# Antibody Fv mutants against a DUF5615 domain-containing protein

The target is a DUF5615 domain-containing protein from Halobacteriales.

Target sequence: MSYRVLCDESIELATTNYLQKLGHDVVRVAEVSELNEGDPDERLARYSRKTNRLVSTRDDDFLTEISPTETAGVLAQRDQSLSAREVGDIVDEMSTYLPQNELTLEYVTDQWLS

Starting Fv, with VH and VL each numbered sequentially: VH: QVQLVQSGAEVKKPGSSVKVSCKASGGTLSISFVSWVRQAPGQGLEWMGWIIAKYGITNYAQKFQGRVIITADESSNTAYMELNSLKSEDTAVYYCAKRGRRYYYGGGSTSSRAFDIWGQGTMVTVSS VL: DIVLTQTPLSLPVSLGDQASISCRSSQSLLDSNGNTYLHWYLQKPGQSPKLLIYKVSNRASGVPDRFSGSGSGTDFTLKISRVEAEDLGVYFCSQSVTPDEVTFGAGTKLELK

A model of the two together, with the target as the first chain:
Amino acid sequence: MSYRVLCDESIELATTNYLQKLGHDVVRVAEVSELNEGDPDERLARYSRKTNRLVSTRDDDFLTEISPTETAGVLAQRDQSLSAREVGDIVDEMSTYLPQNELTLEYVTDQWLS
Amino acid sequence: QVQLVQSGAEVKKPGSSVKVSCKASGGTLSISFVSWVRQAPGQGLEWMGWIIAKYGITNYAQKFQGRVIITADESSNTAYMELNSLKSEDTAVYYCAKRGRRYYYGGGSTSSRAFDIWGQGTMVTVSS
Amino acid sequence: DIVLTQTPLSLPVSLGDQASISCRSSQSLLDSNGNTYLHWYLQKPGQSPKLLIYKVSNRASGVPDRFSGSGSGTDFTLKISRVEAEDLGVYFCSQSVTPDEVTFGAGTKLELK
């Protein structure tokens, strides 16, 4: 299965590019005309829900302000030491087994590769 | 290290059901995939299905669809396999198994998708 | 269904022999990302299966280097360079390419002559 993803500014470009190479439909906030860097997180959440795109973020503060139910779902990266390839491999494995519509909040961890 | 411990052997009559448990220790099932594999006496291995415990999402081998129910209980860290409408050919050792730890790979390999951790097996005998 | 055909089904050996077991798949086990999910297990009498080799050629933890796997596409081989008594048992190849199908070969019994 493939995921539809909205990457915020905290996600490396290399991660976006690798996810696209793996066949996912990925856009960045900077690429979306309705969004600007620095917009309130509520605007990102609304756009996510409207367009059915999982919010991908490694910003610790996003979830302190936004409930995942205000989005189409959240991919949260807590481990900042993961490479772009590792993040992409985890998300891709997750997408093989977990349909996007079942995902409300999930953490990007290498436990998905075990 | 994660370990899987299964419930004890069972003797069942044709037409009945069996429910085998598989308790994990040394780690949580959560997003782990637990598979069930059976082996009739003197025969090979046959995959029955898997579950993702956290989501309750299952996938069954076509042969067993309609007869097998795989469930999990996160609070007890236990997966279950129930096989209904038992026949004598269902006599087998039933294993639970899961994928082992991620292996580091320079230059990009994903999950092994292989079963590195196995329960001890549960003999289910179906006889009149 | 992906069918795995193992040959031989019985392999008599003397200790110290080199042994070779073949597994052939009815269709390619190479996925779109370049992964080949072909694995080897050993089951000794009275025991659960144990993973030996995953993804064609990678030895699982604790597996001696006398075991090696090779192959690609549809044809795969497990080799044992010097058979020891602890290596006797039944060897299964297995594939796990897609989430809806895991299959096993019929097994190869490695036994003393």

All structures and binding effects described here are computational predictions, not measurements.

## VH Phe33→Trp

Predicted affinity is much lower with VH Phe33→Trp. In the starting design, which is the first template, this CDR-H1 phenylalanine rests against the target's Tyr97 and Trp112. The mutant cannot be placed on the target with confidence, so its contacts are unknown. The larger indole may not fit beside those aromatic rings. The template is unchanged.

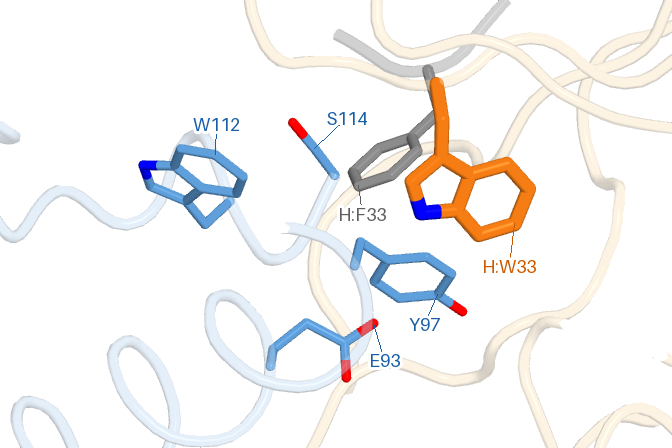
VH Phe33→Trp near target Glu93, Tyr97, Trp112 and Ser114, with the old side chain gray, the new one orange and target residues blue. Each close-up shows one of several predicted models, with close polar atoms joined by dashes; some don't hold up in repeat predictions, and the text doesn't count them.

## VH Ser111→Val and VH Ser112→Arg

This CDR-H3 pair, VH Ser111→Val and VH Ser112→Arg, is inferior to the template by the score. VH Ser111 lies against target Leu113 and hydrogen-bonds to its backbone. Valine has no hydroxyl and only grazes Asp89, Glu93 and Leu113. At VH 112, serine and arginine alike make only marginal contact. The lost hydrogen bond is a plausible cause, though neither mutation is tested alone. Both are dropped.

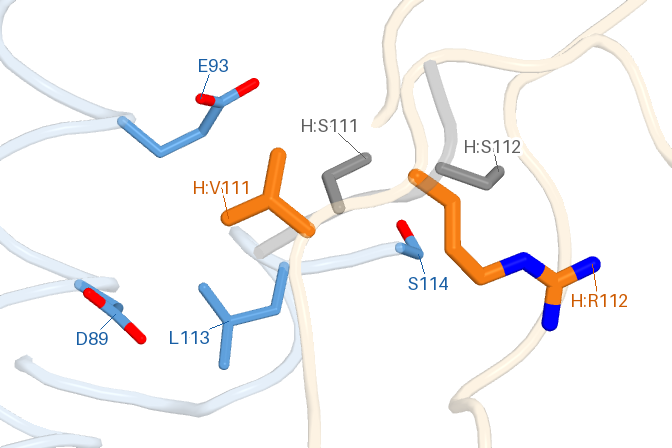
VH Ser111→Val and VH Ser112→Arg beside target Asp89, Glu93, Leu113 and Ser114.

## VH Arg113→Glu

Reversing a CDR-H3 charge with VH Arg113→Glu gives far lower predicted affinity. The arginine forms a salt bridge with target Glu93 and a hydrogen bond with Tyr97. No reliable complex emerges for the mutant. Glutamate probably replaces attraction to this acidic helix with repulsion, and the template keeps arginine.

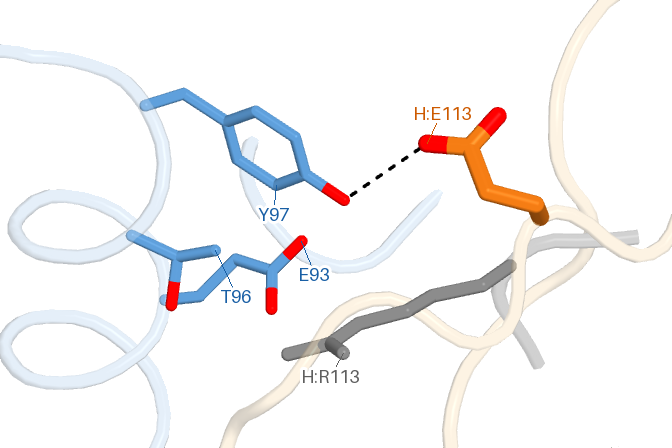
VH Arg113→Glu with target Glu93, Thr96 and Tyr97.

## VH Arg102→Phe

With VH Arg102→Phe, predicted affinity is higher. This CDR-H3 arginine makes salt bridges to target Glu86 and Asp110 while lying against Asp110 and Leu113. Phenylalanine gives up the bridges but keeps the packing, and VH Tyr55 gains contact with target Glu102. Exposed salt bridges often contribute little because water competes for the charges, so a ring covering Leu113 may be worth more here. This mutant becomes the template.

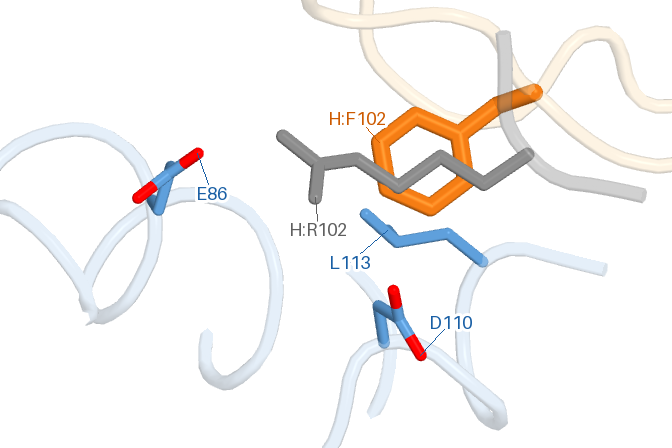
VH Arg102→Phe with target Glu86, Asp110 and Leu113.

## VH Phe33→Val and VH Gly108→Arg

Combining VH Phe33→Val with VH Gly108→Arg makes a mutant that is superior by the score. Valine keeps the contact with target Tyr97 but no longer reaches Trp112. In CDR-H3, the glycine only brushes target Arg85 and Asp89, whereas arginine settles against Arg85, bringing like charges together.

Elsewhere, VH Arg113 switches its hydrogen bond from Tyr97 to Thr96. The bonds from VH Ser111 to the Leu113 backbone and from VL Asn33 to Asp92 disappear. These contacts do not readily explain the gain, and neither mutation can be credited alone. Both enter the template.

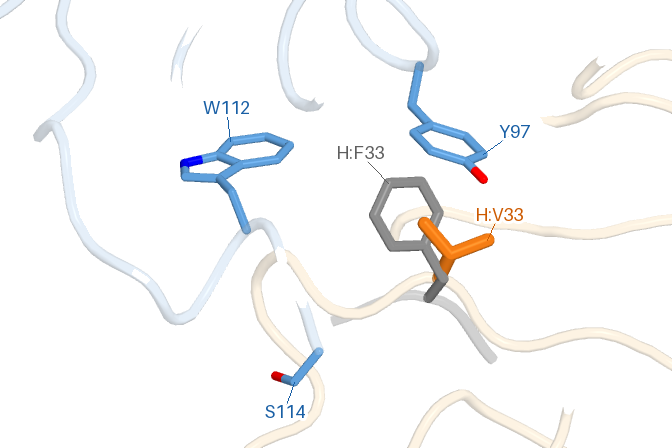
VH Phe33→Val with target Tyr97, Trp112 and Ser114.

## VH Tyr55→Phe

Removing a CDR-H2 hydroxyl through VH Tyr55→Phe leaves predicted affinity lower. Tyrosine contacts target Leu98, Glu102 and Glu106, and hydrogen-bonds to Glu106. Phenylalanine still meets Leu98 and Glu106 and trades Glu102 for Trp112, but it cannot make the bond. The hydroxyl therefore appears useful beside this acidic strand residue, and tyrosine stays.

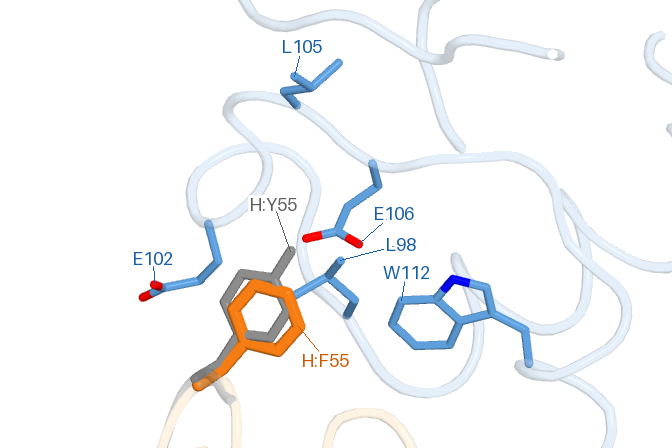
VH Tyr55→Phe among target Leu98, Glu102, Leu105, Glu106 and Trp112.

## VH Val33→Ile and VL Asn33→Lys

Predicted affinity is higher when VH Val33→Ile accompanies VL Asn33→Lys. Isoleucine, like valine, sits against target Tyr97, with an extra carbon to offer. In CDR-L1, asparagine scarcely reaches target Asp92, while the longer, positive lysine lies against it and forms a salt bridge. That bridge is the most visible change, but better filling beside Tyr97 could also contribute. Both mutations are carried into the new template.

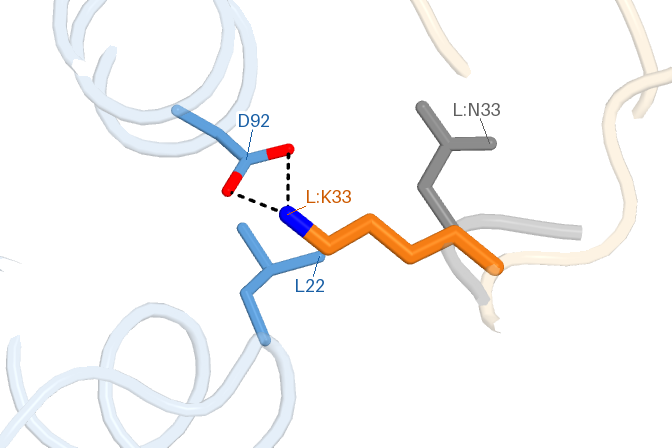
VL Asn33→Lys near target Leu22 and Asp92.

## VH Arg99→Trp and VH Arg101→Ser

The CDR-H3 mutant carrying VH Arg99→Trp and VH Arg101→Ser is far inferior by the score. VH Arg99 ties two parts of the target together: it forms a salt bridge with Glu93, hydrogen-bonds to the backbone of Trp112 and Ser114, and rests on Ser114. Tryptophan replaces all this with a hydrogen bond to Tyr97. At VH 101, serine packs against Ser114, which arginine only skims.

The surroundings also shift. VH Ile33 gains Leu113 and VH Phe102 gains Glu93 and Trp112, while VH Ile31 loses Gln111 and Trp112 and VH Ser111 loses Leu113. Disruption of the VH Arg99 network is the likeliest cause, although it is not isolated. The template stands.

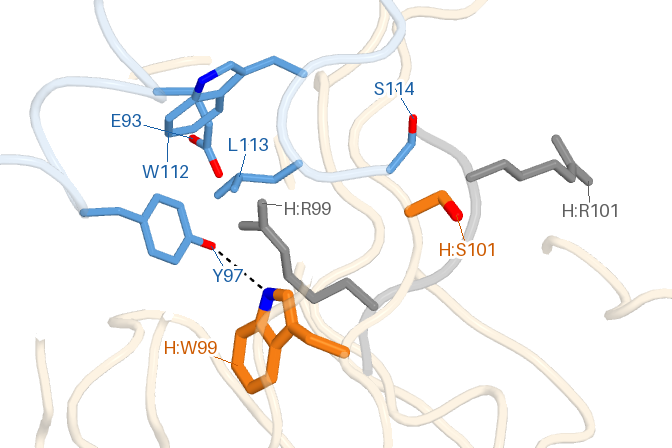
VH Arg99→Trp and VH Arg101→Ser with target Glu93, Tyr97, Trp112, Leu113 and Ser114.

## VH Arg99→Pro and VL Lys33→Asn

Together, VH Arg99→Pro and VL Lys33→Asn give lower predicted affinity. Proline retains contact with target Ser114, but loses the Glu93 salt bridge and the backbone hydrogen bonds. The restored VL asparagine touches target Leu22 and hydrogen-bonds to Asp92 in place of lysine's salt bridge. A new bridge from VH Arg108 to Asp89 apparently does not compensate. The result again suggests that VH Arg99 matters, though the VL mutation may share responsibility. Neither is kept.

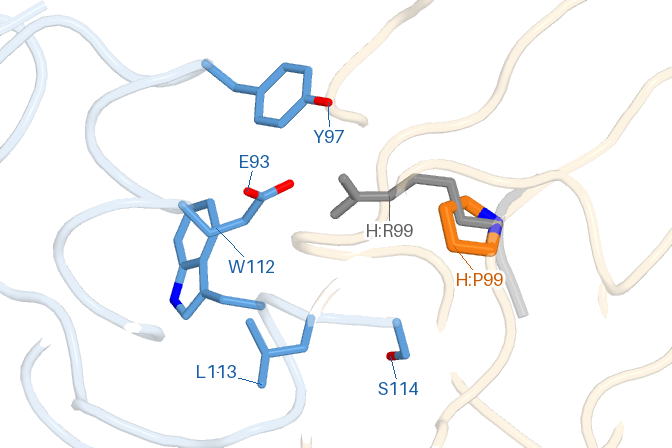
VH Arg99→Pro with target Glu93, Tyr97, Trp112, Leu113 and Ser114.

## VH Arg108→Tyr

VH Arg108→Tyr leaves predicted affinity about the same. Arginine lies against the like-charged target Arg85, whereas tyrosine makes no lasting contact with the target. Lost packing may offset relieved repulsion, or this position may simply matter little. The template retains arginine.

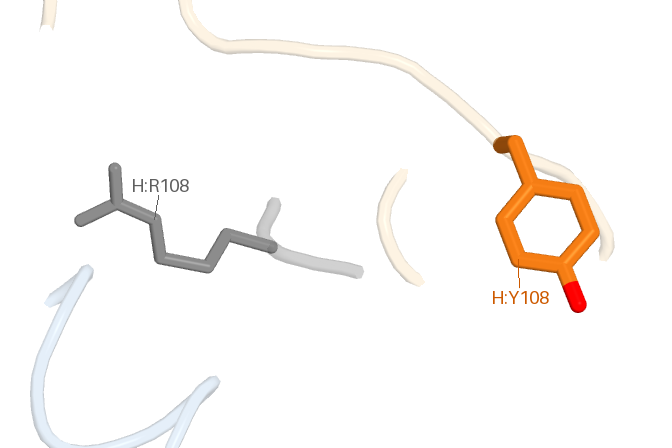
VH Arg108→Tyr, with the old binder overlaid on the new pose and no target residue near enough to draw.

## VH Ile52→Ser and VH Ser109→Thr

Much lower predicted affinity follows from VH Ile52→Ser with VH Ser109→Thr. In the template, the CDR-H2 isoleucine presses against target Tyr97, and the CDR-H3 serine hydrogen-bonds through its backbone to Asp89. The mutant's binding geometry is too uncertain to interpret. Serine to threonine is conservative, so shrinking a hydrophobic side chain beside Tyr97 to a polar one is the stronger suspect. Both mutations are discarded.

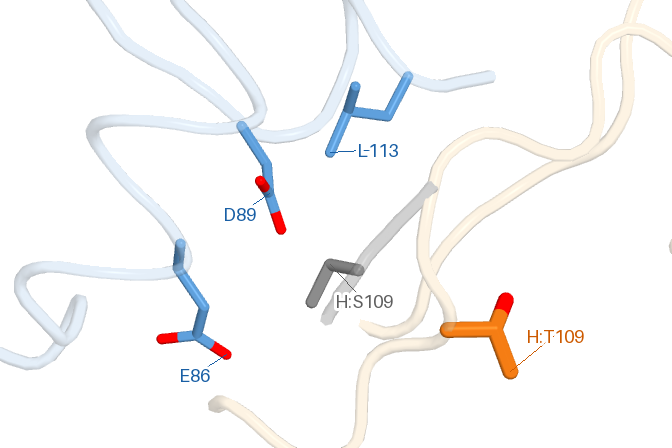
VH Ser109→Thr near target Glu86, Asp89 and Leu113.

## VH Ser109→Ile

By the score, VH Ser109→Ile is about level with the template. The backbone hydrogen bond to target Asp89 gives way to side-chain packing against Glu86 and Leu113, apparently an even exchange. Tolerance of a branched residue here also points toward VH Ile52→Ser as the problem in the previous mutant. Serine remains in the template.

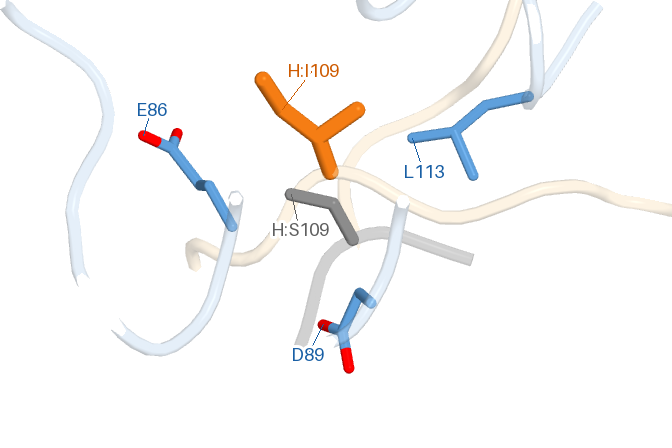
VH Ser109→Ile near target Glu86, Asp89 and Leu113.

## VH Ile33→Val and VH Ile57→His

The pairing of VH Ile33→Val and VH Ile57→His is inferior by the score. Either residue at VH 33 contacts target Tyr97. In CDR-H2, VH Ile57 rests on target Glu102, and histidine keeps that contact, hydrogen-bonds to it and also reaches Pro99. The added contacts do not account for the decline. Valine may fill its space less well, or histidine may be costly to strip of water. The template is unchanged.

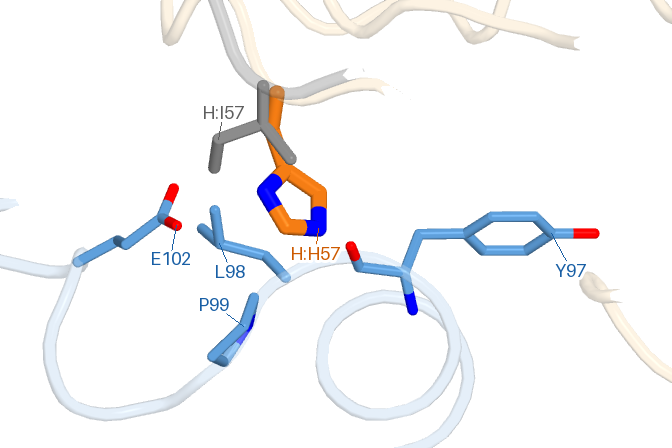
VH Ile57→His with target Tyr97, Leu98, Pro99 and Glu102.

## VH Ile52→Leu and VL Lys33→Pro

Predicted affinity hardly moves with VH Ile52→Leu and VL Lys33→Pro. Leucine extends the isoleucine's contact with target Tyr97 to Leu98 and Trp112. Proline loses lysine's packing and salt bridge with Asp92 and finds no stable partner. A gain and a loss may cancel, or both effects may be small. Neither mutation is adopted.

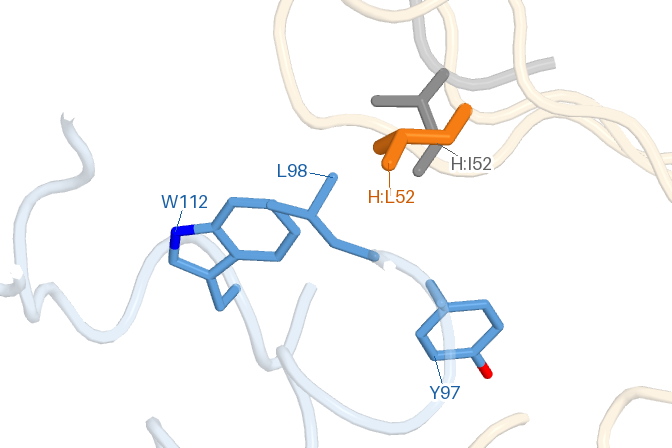
VH Ile52→Leu with target Tyr97, Leu98 and Trp112.

## The final design and the target's preferences

The best design carries VH Phe33→Ile, VH Arg102→Phe, VH Gly108→Arg and VL Asn33→Lys. Its predicted affinity is much higher than that of the starting Fv, and its interface is modelled with confidence.

Final sequence: VH: QVQLVQSGAEVKKPGSSVKVSCKASGGTLSISIVSWVRQAPGQGLEWMGWIIAKYGITNYAQKFQGRVIITADESSNTAYMELNSLKSEDTAVYYCAKRGRFYYYGGRSTSSRAFDIWGQGTMVTVSS VL: DIVLTQTPLSLPVSLGDQASISCRSSQSLLDSKGNTYLHWYLQKPGQSPKLLIYKVSNRASGVPDRFSGSGSGTDFTLKISRVEAEDLGVYFCSQSVTPDEVTFGAGTKLELK

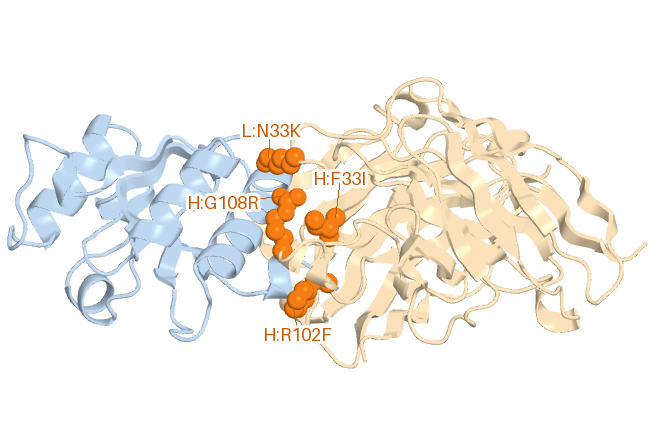
The final complex, with the target pale blue, the binder pale orange and side chains that differ from the start as orange spheres.

The predictions favor hydrophobic side chains around target Tyr97, supplied by VH Ile33, VH Trp50, VH Ile52 and VL Pro99. Leucine appears acceptable at VH 52. Nearby, VH Ile31 covers Gln111 and Trp112, and phenylalanine is preferred to arginine at VH 102, against Asp110 and Leu113.

They also favor positive charges and hydrogen-bond donors facing the target's acidic residues. VH Arg99 and VH Arg113 engage Glu93, and VH Lys54 and the VH Tyr55 hydroxyl engage Glu106. VL Lys33 pairs with Asp92, though it may be replaceable. VH Arg99 and VH Ser111 also bond to the backbone at the end of the target chain. VH 108 and VH 109 seem permissive.

The clearest things to avoid, by these predictions, are tryptophan at VH 33, a negative charge at VH 113 and loss of the VH Tyr55 hydroxyl. Paired mutations also argue, less directly, against replacing VH Arg99 or VH Ser111, or putting a small polar residue at VH 52.